# Fitting a minibinder to an SRPBCC family protein

A methionine on one of the target's helices offers a greasy foothold, with a charged arginine just a turn away. The target is an SRPBCC family protein from an Actinomycetes bacterium, and the starting binder is a 74-residue design with two helices.

Target sequence: MPPRPSYRTFVVERHIGAPRVVVWETLLDFLFEVAHGYTVPGDPPPHGPGAEIHFRLGQWDLVERTLTLEPPWRRVYEIVAGAPVKLYQATTALRDDGDECLFVWSYLADIHNDGSSDDFLERARAAITAAADMVVARVQ

Starting binder: KKKKKKISAEVLDDALAFLEFFFSGVEKAIEKIKKESKGDPEELLEKIEKFLKKSEKSAKKFLEDLQKILEKSQ

This is the structural model for those sequences.
């Protein structure tokens, strides 16, 4: 039988006591600051589609690229190089909850079936969870 | 306060994984400064000074974020 894709997902959710437009601007400022600016600015600059961050996580030299930016609620990006996966696409999203919001950060990965993706995805989970908590902390 | 130790340890482990990302950005910036200075010592010093001032502000904000996270993990 032909091999099937082996997908892995992760989702972190946080309720934030602030309107989503405030959280959105905080998120974008946070990402730009901690990346020390974009390696390649997006269009429209700096955050728009095409923005790239080049960075190292563990043993992997990675390139992230923003695919979609829909202010004030949705940012989709993928890792286009360096990760030990066939696909890694991630989303940061915000949904109104009255005067407050729900903040969601997630990824979908298509992994190698030999276990070589496992350490990378655990590091990605940890990094995203910490980043989400830092955005929450920064808003408050 | 008893739960704080377990929650804080897990939160700290996750934050340390993210700290690697932060310092990767520092390394990248240093490489860029070296390239852009093209061996000119005066330009190198100017770029390093600007970078160090930015990096200090970013590191301070990062520490403040961590402190808030640890306080809330109780």
């Amino acid at each position: 039988m032909p091999p099937r894709p082996s997908y892995r997902t992760f989702v972190v959710e946080r309720h934030i006591g602030a309107p989503r437009v405030v959280v959105w601007e905080t998120l974008l400022d946070f990402l730009f600051e901690v990346a020390h600016g974009y390696t390649v600015p997006g269009d429209p600059p700096p955050h728009g589609p095409g923005a790239e961050i080049h960075f190292r996580l563990g043993q992997w030299d990675l390139v992230e690229r923003t695919l979609t930016l829909e202010p004030p609620w949705r940012r989709v990006y993928e890792i286009v190089a360096g990760a030990p996966v066939k696909l890694y696409q991630a989303t940061t999203a915000l949904r109104d909850d009255g005067d407050e919001c729900l903040f969601v950060w997630s990824y979908l990965a298509d992994i190698h079936n030999d276990g070589s993706s496992d350490d990378f995805l655990e590091r990605a989970r940890a990094a995203i969870t910490a980043a989400a908590d830092m955005v929450v902390a920064r808003v408050q | 306060k008893k739960k704080k130790k377990k929650i804080s340890a897990e939160v700290l482990d996750d934050a340390l994984a993210f700290l690697e990302f932060f310092f990767s950005g520092v390394e990248k910036a240093i490489e860029k400064i070296k390239k852009e200075s093209k061996g000119d010592p005066e330009e190198l010093l100017e770029k390093i000074e600007k970078f160090l001032k930015k990096s200090e502000k970013s590191a301070k904000k990062f520490l403040e974020d961590l402190q808030k996270i640890l306080e809330k993990s109780q």

Every structure and outcome here comes from computational prediction, with nothing measured in a lab. Each candidate mutates the reference, meaning the best binder so far. Mutated positions always belong to the binder, and the residues they contact belong to the target.

## 1. Position 68

Problem: Lys68, on the second helix, touches target Ala137 and hydrogen-bonds to the backbone at Ala137 and Gln140. What does Lys68His do?

Solution: Computed binding goes down, and the model cannot place the binder reliably. Histidine may lack the reach for those bonds.

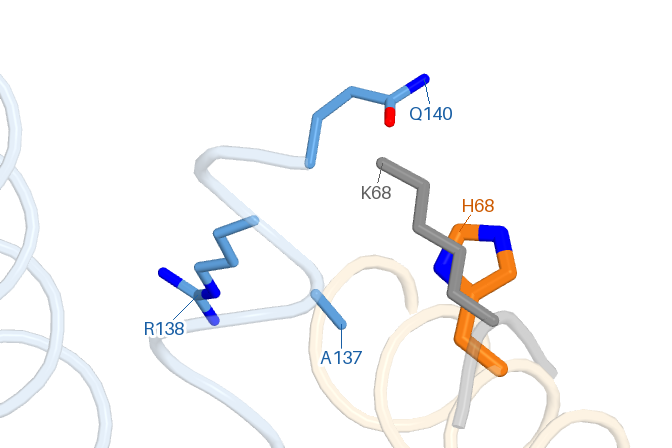
Lys68His beside target Ala137, Arg138 and Gln140, with the old side chain gray, the new one orange and target residues blue. The close-ups each come from a single predicted structure, whose polar contacts are dashed; a bond that most other predictions lack is treated as absent in the text.

## 2. Positions 18, 61 and 66

Problem: Phe18, on the first helix, nestles among target Phe30, Val34, Ala127, Ala130, Ala131 and Met134. Lys61 pairs with target Glu33, while Leu66 has no steady partner. How does Phe18Met + Lys61Glu + Leu66Val fare?

Solution: The calculation disfavors it and leaves its placement uncertain. Losing the ring or putting an acid beside Glu33 could be responsible.

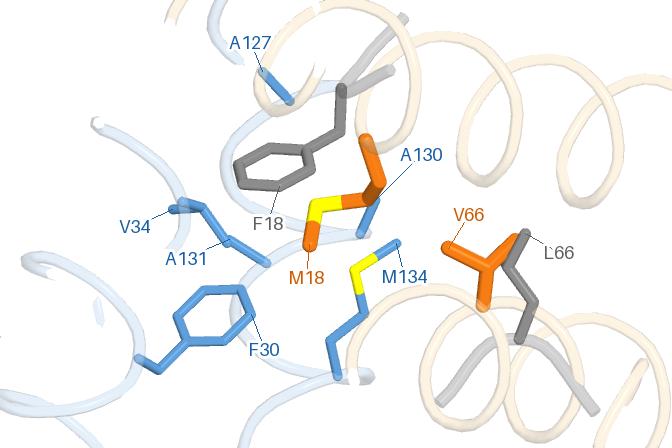
Phe18Met and Leu66Val, overlaid on the reference pose, near target Phe30, Val34 and Met134.

## 3. Position 65

Problem: Asp65 touches target Met134 and forms a salt bridge with Arg138. What follows from Asp65Leu?

Solution: Computed binding falls, with no dependable binding mode. Leucine might suit the methionine, but it cannot balance the arginine's charge.

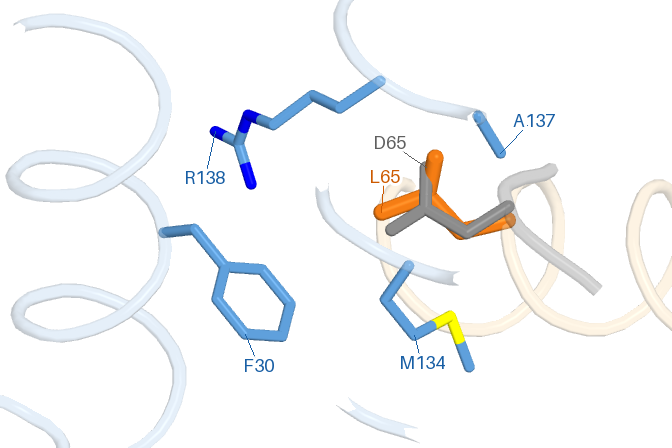
Asp65Leu near target Met134 and Arg138.

## 4. Positions 20, 22, 25 and 65

Problem: Glu20 pairs with target Arg123, Phe22 touches Val34 and His36, Gly25 grazes Ala35 and His36, and Asp65 pairs with Arg138. What about Glu20Phe + Phe22Leu + Gly25Pro + Asp65Glu?

Solution: The set is disfavored, and its docking is unresolved. Proline within a helix is a natural suspect, though no mutation is isolated.

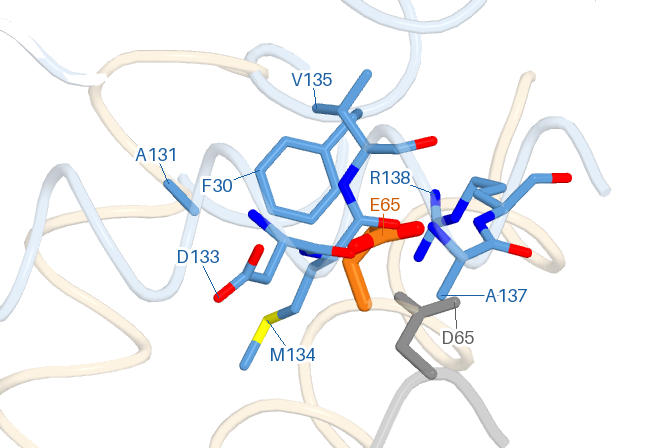
Asp65Glu, overlaid on the reference pose, near target Met134 and Arg138.

## 5. Position 21

Problem: Phe21 lies against target Val34, Ala35, Ile53 and Phe55. How does Phe21Met compare?

Solution: Computed binding rises sharply, making this the reference. Met21 keeps only Phe55, and Glu20 loses Leu57 and Gly58. However, the backbone of binder Phe22 now hydrogen-bonds to target His36, Lys32 bonds to the backbone of Thr39, and Phe62 reaches Phe30. A flexible side chain may let the whole binder settle better.

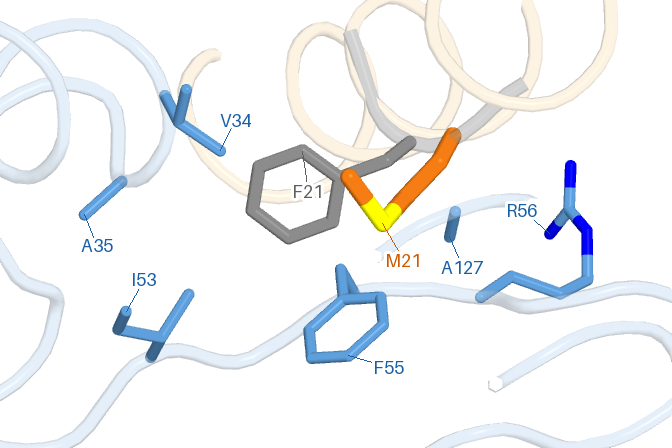
Phe21Met among target Val34, Ala35, Ile53 and Phe55.

## 6. Position 62

Problem: Phe62 rests on target Phe30, Val34 and Met134. What happens with Phe62Arg?

Solution: The calculation strongly disfavors it and finds no trustworthy arrangement. Burying a charge on this oily patch is probably costly.

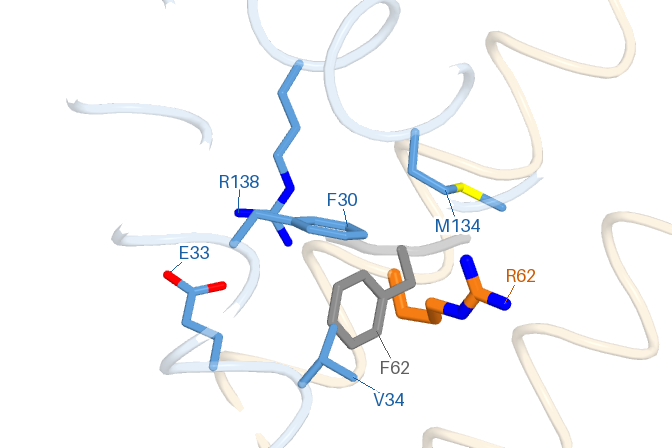
Phe62Arg facing target Phe30, Val34 and Met134.

## 7. Positions 28, 62 and 65

Problem: Lys28 touches target His54 and pairs with Asp61, Phe62 covers the oily patch, and Asp65 pairs with Arg138. Where does Lys28Phe + Phe62Tyr + Asp65Ser lead?

Solution: Computed binding drops steeply, and the placement is unreliable. The set removes charge partners and brings a hydroxyl to nonpolar surroundings, either of which could hurt.

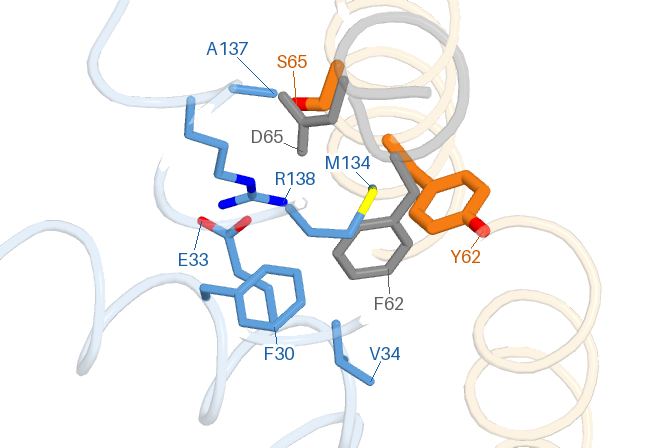
Phe62Tyr and Asp65Ser near target Phe30, Met134 and Arg138.

## 8. Positions 18, 26, 68 and 69

Problem: Phe18 fills its hydrophobic niche, Val26 brushes target His36, Lys68 bonds to the backbone of Ala137, and Ile69 touches Asp133 and Met134. What does Phe18Glu + Val26Tyr + Lys68Ala + Ile69Val do?

Solution: It is heavily disfavored, with no convincing docked structure. An acid in Phe18's niche is the likeliest cause, although the others may contribute.

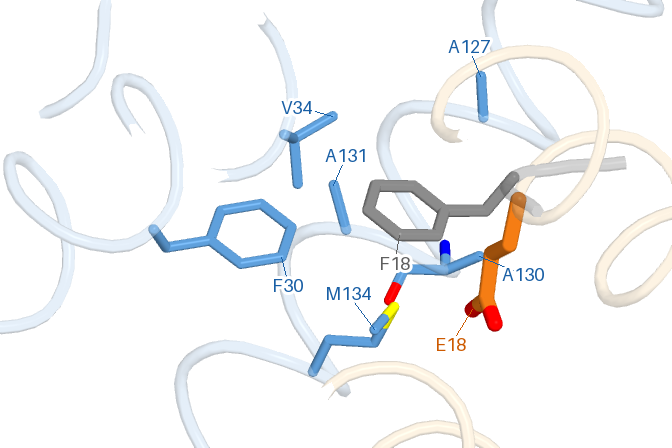
Phe18Glu among target Phe30, Val34, Ala130 and Met134.

## 9. Position 69

Problem: Ile69 leans on target Asp133 and Met134. What does Ile69Val do alone?

Solution: The calculation favors it, so it is carried forward. Val69 keeps both partners, binder Leu66 reaches Met134, and Glu27 pairs with Arg56, while Phe18 loses Ala130. Trimming one carbon may let the helix sit closer. A mutation from a losing set can still help.

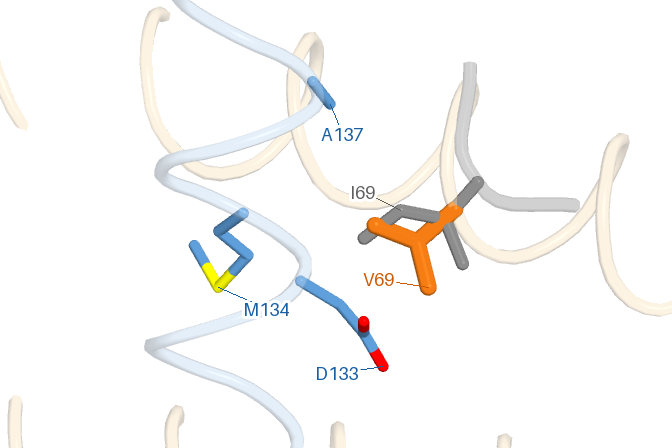
Ile69Val beside target Asp133 and Met134.

## 10. Positions 14, 28, 62 and 69

Problem: Asp14 pairs with target Arg125 and Lys28 with Asp61. Phe62 spans Phe30, Glu33, Val34 and Met134, which Val69 also touches. How does Asp14Asn + Lys28Leu + Phe62Leu + Val69Ile fare?

Solution: Computed binding goes down. Both salt bridges vanish, Leu62 reaches only Val34, and binder Leu66 leaves Met134 as isoleucine returns. These losses plausibly add up.

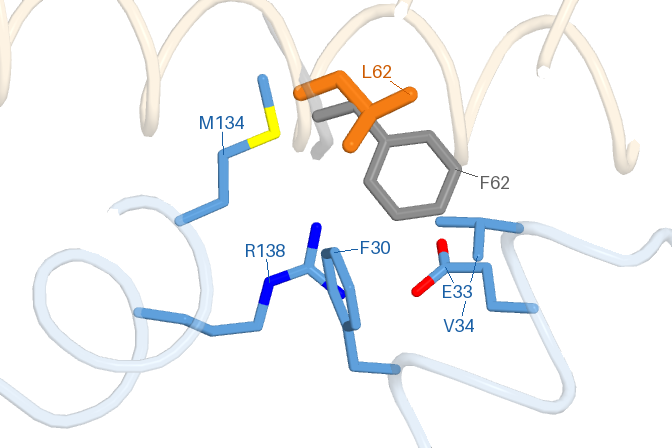
Phe62Leu near target Phe30, Val34 and Met134.

## 11. Positions 1, 13 and 17

Problem: Lys1 and Asp13 have no steady partners, and Ala17 touches target Ala126. What comes of Lys1Asn + Asp13Tyr + Ala17Val?

Solution: Computed binding goes up, and this becomes the reference. Tyr13 reaches Ala126, Val17 spreads over Arg123, Ala126 and Ala127, and Asn1 stays free of the target. The small alanines probably leave room for larger side chains, which may outweigh Glu20 losing its bridge to Arg123. The credit cannot be divided.

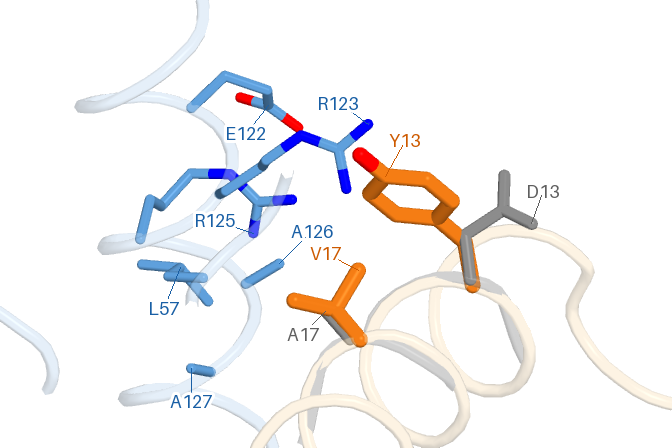
Ala17Val and Asp13Tyr over target Arg123, Ala126 and Ala127.

## 12. Position 15

Problem: Ala15 only skims target Ala130. What is the effect of Ala15Gln?

Solution: It is strongly disfavored by the calculation. Gln15 hydrogen-bonds to the backbone of Ala130, but Glu27 loses Arg56, Phe51 loses His36, and Lys61 loses its bridge to Glu33. The added bulk may shift the binder, sacrificing distant contacts for a local one.

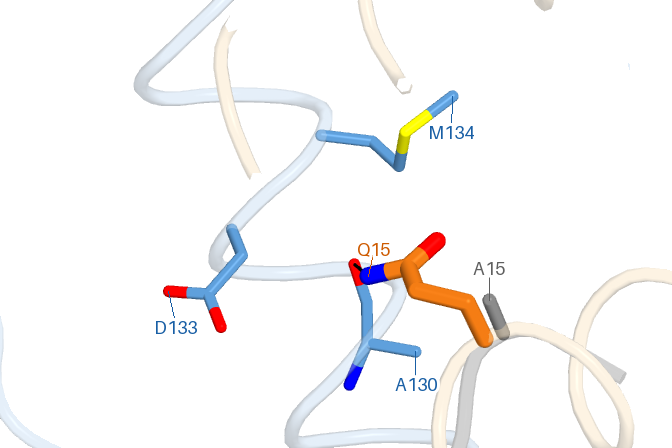
Ala15Gln beside target Ala130, Asp133 and Met134.

## 13. Positions 25, 51, 65 and 69

Problem: Gly25 grazes target His36 and His54, Phe51 touches His36, Asp65 pairs with Arg138, and Val69 meets Asp133 and Met134. What about Gly25Thr + Phe51His + Asp65Leu + Val69Thr?

Solution: Computed binding plunges, and the model settles on no clear placement. Asp65Leu was already disfavored alone, and the more polar residues at 51 and 69 may add to the cost.

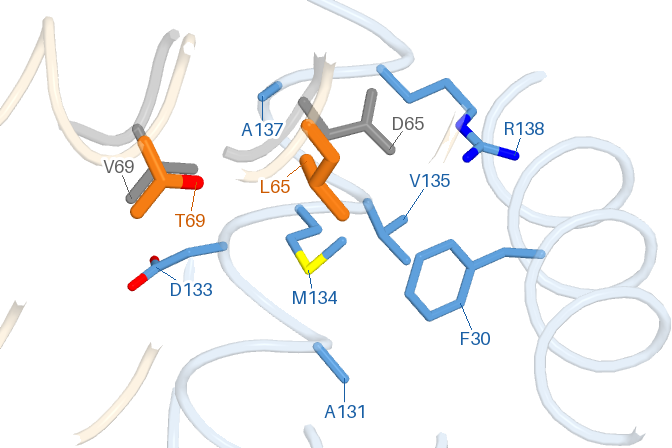
Asp65Leu and Val69Thr, overlaid on the reference pose, near target Asp133, Met134 and Arg138.

## 14. Position 14

Problem: Asp14 touches target Ala126 and pairs with Arg125. How does Asp14Leu compare?

Solution: The calculation disfavors it. Leu14 touches Ala126 and Thr129, and binder Glu10 takes over Arg125, but Val17 loses Arg123 and Phe18 loses Ala130. A polar group seems better suited beside this arginine.

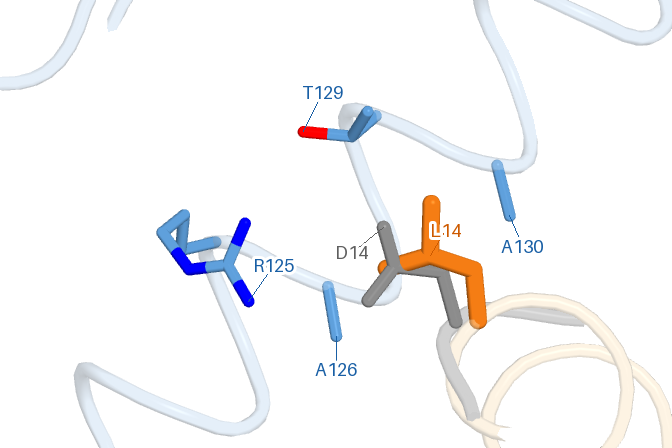
Asp14Leu near target Arg125, Ala126 and Thr129.

## 15. Positions 14, 15, 62 and 66

Problem: Asp14 pairs with target Arg125, Ala15 skims Ala130, and Phe62 and Leu66 share Met134. What does Asp14Lys + Ala15Gly + Phe62Met + Leu66Glu do?

Solution: Computed binding falls a long way. Lys14 cannot pair with an arginine, Met62 only brushes the surface, and Gly15 and Glu66 make no steady contact. Uncovering Met134 is probably part of the penalty.

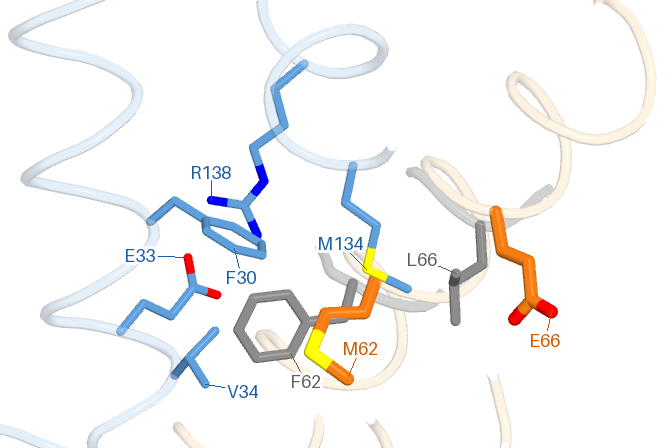
Phe62Met and Leu66Glu near target Val34, Met134 and Arg138.

## 16. Positions 20, 21, 24 and 66

Problem: Glu20 grazes target Arg123, Met21 touches Phe55, Ser24 bonds to the backbone of Arg56, and Leu66 meets Met134. What follows from Glu20Lys + Met21Asn + Ser24Leu + Leu66Phe?

Solution: The set is strongly disfavored. Asn21 takes over the backbone bond that Leu24 cannot make, Lys20 has no steady partner, and Phe66 scarcely reaches Met134. Tyr13 also loses Ala126 and Asp14 its salt bridge, suggesting that the first helix shifts.

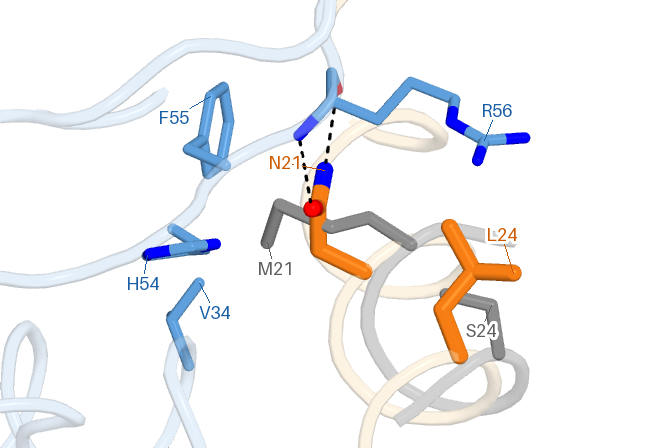
Met21Asn and Ser24Leu near target Phe55 and Arg56, with the reference overlaid on the new pose.

## 17. Positions 14, 27, 32 and 61

Problem: Asp14, Glu27 and Lys61 pair with target Arg125, Arg56 and Glu33 respectively, while Lys32 touches Thr39. How does Asp14Asn + Glu27Leu + Lys32Tyr + Lys61Arg fare?

Solution: Computed binding is about level, and the reference stays. Asn14 hydrogen-bonds to Arg125, which binder Glu10 now pairs with. Tyr32 keeps Thr39, Arg61 keeps Glu33, and Leu27 loses Arg56. That last bridge may be dispensable, unless other changes offset its loss.

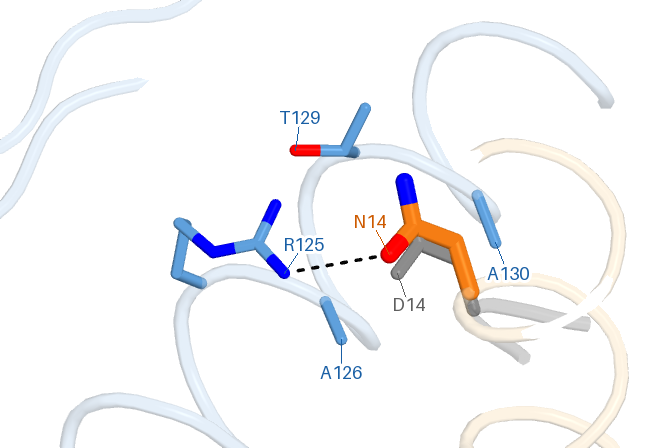
Asp14Asn beside target Arg125 and Ala126.

## 18. Positions 14, 21, 35 and 65

Problem: Asp14 pairs with target Arg125, Met21 touches Phe55, Lys35 has no steady partner, and Asp65 pairs with Arg138. What about Asp14Asn + Met21Phe + Lys35Glu + Asp65Leu?

Solution: Computed binding goes down sharply. Phe21 regains its old contacts, but the backbone of Phe22 loses its bond to His36, and Leu65 touches Arg138 without a salt bridge. Both changes probably contribute, given their earlier single-mutation comparisons.

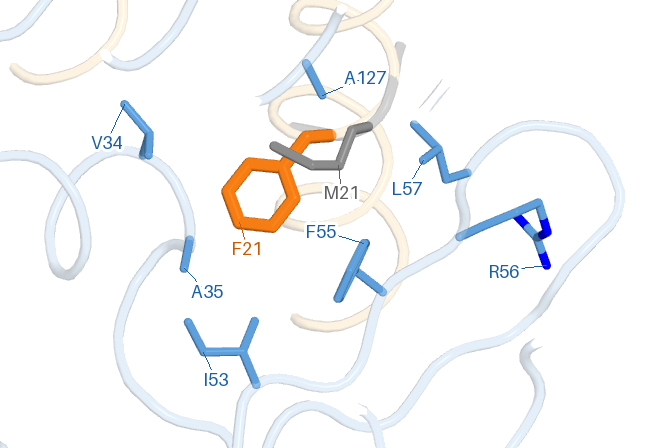
Met21Phe among target Val34, Ala35, Ile53 and Phe55.

## 19. Positions 29, 58, 65 and 66

Problem: Ala29 grazes target His36, Ser58 touches Glu33, Asp65 pairs with Arg138, and Leu66 meets Met134. What does Ala29Gly + Ser58Thr + Asp65Glu + Leu66Ile do?

Solution: The calculation favors it, and it becomes the reference. Thr58, Glu65 and Ile66 keep their predecessors' partners, while Gly29 makes no steady contact. Binder Lys61 stops touching Arg138, and Lys68 loses its bond to Ala137. The contacts do not explain the gain.

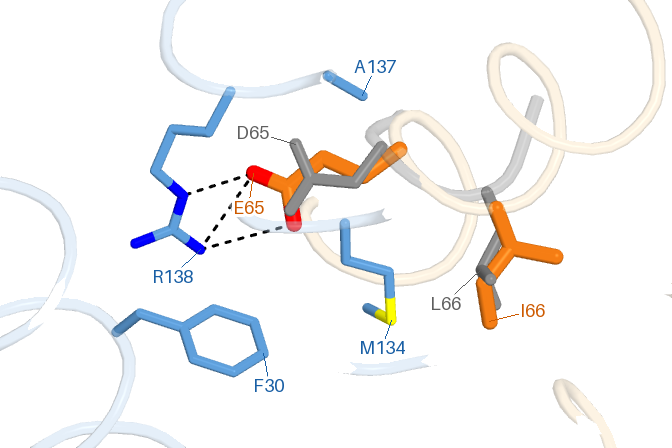
Asp65Glu and Leu66Ile near target Met134 and Arg138.

## What this target wants

Candidate 19 is the best design overall, with a confidently predicted interface and computed binding far above the start. It carries Lys1Asn + Asp13Tyr + Ala17Val + Phe21Met + Ala29Gly + Ser58Thr + Asp65Glu + Leu66Ile + Ile69Val.

Final binder: NKKKKKISAEVLYDALVFLEMFFSGVEKGIEKIKKESKGDPEELLEKIEKFLKKSEKTAKKFLEEIQKVLEKSQ

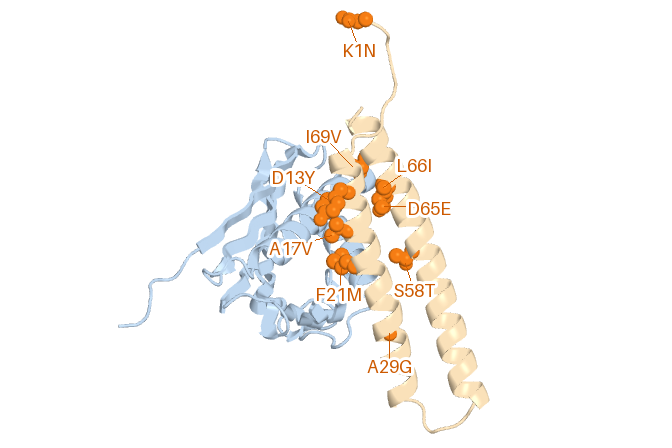
The final complex, with the target pale blue, the binder pale orange and side chains that differ from the start as orange spheres.

The predictions favor a hydrophobic center, with binder Phe18 and Phe62 against target Phe30, Val34 and Met134. Every candidate replacing either ring is disfavored, though only Phe62Arg is tested alone. Around that center, they favor methionine over phenylalanine at 21, valine over isoleucine at 69, and an aliphatic residue at 66. Tyr13 and Val17, favored as part of one set, cover target Ala126.

At the rim, the predictions favor an acid at 65 for target Arg138, aspartate or perhaps asparagine at 14 for Arg125, and lysine over histidine at 68. A positive charge at 61 appears to suit Glu33.

The changes to avoid, by these predictions, are charges in the oily center, leucine at 14 or 65, and glutamine in place of the small Ala15. A new local contact is worth little if the rest of the binder is unseated to make it.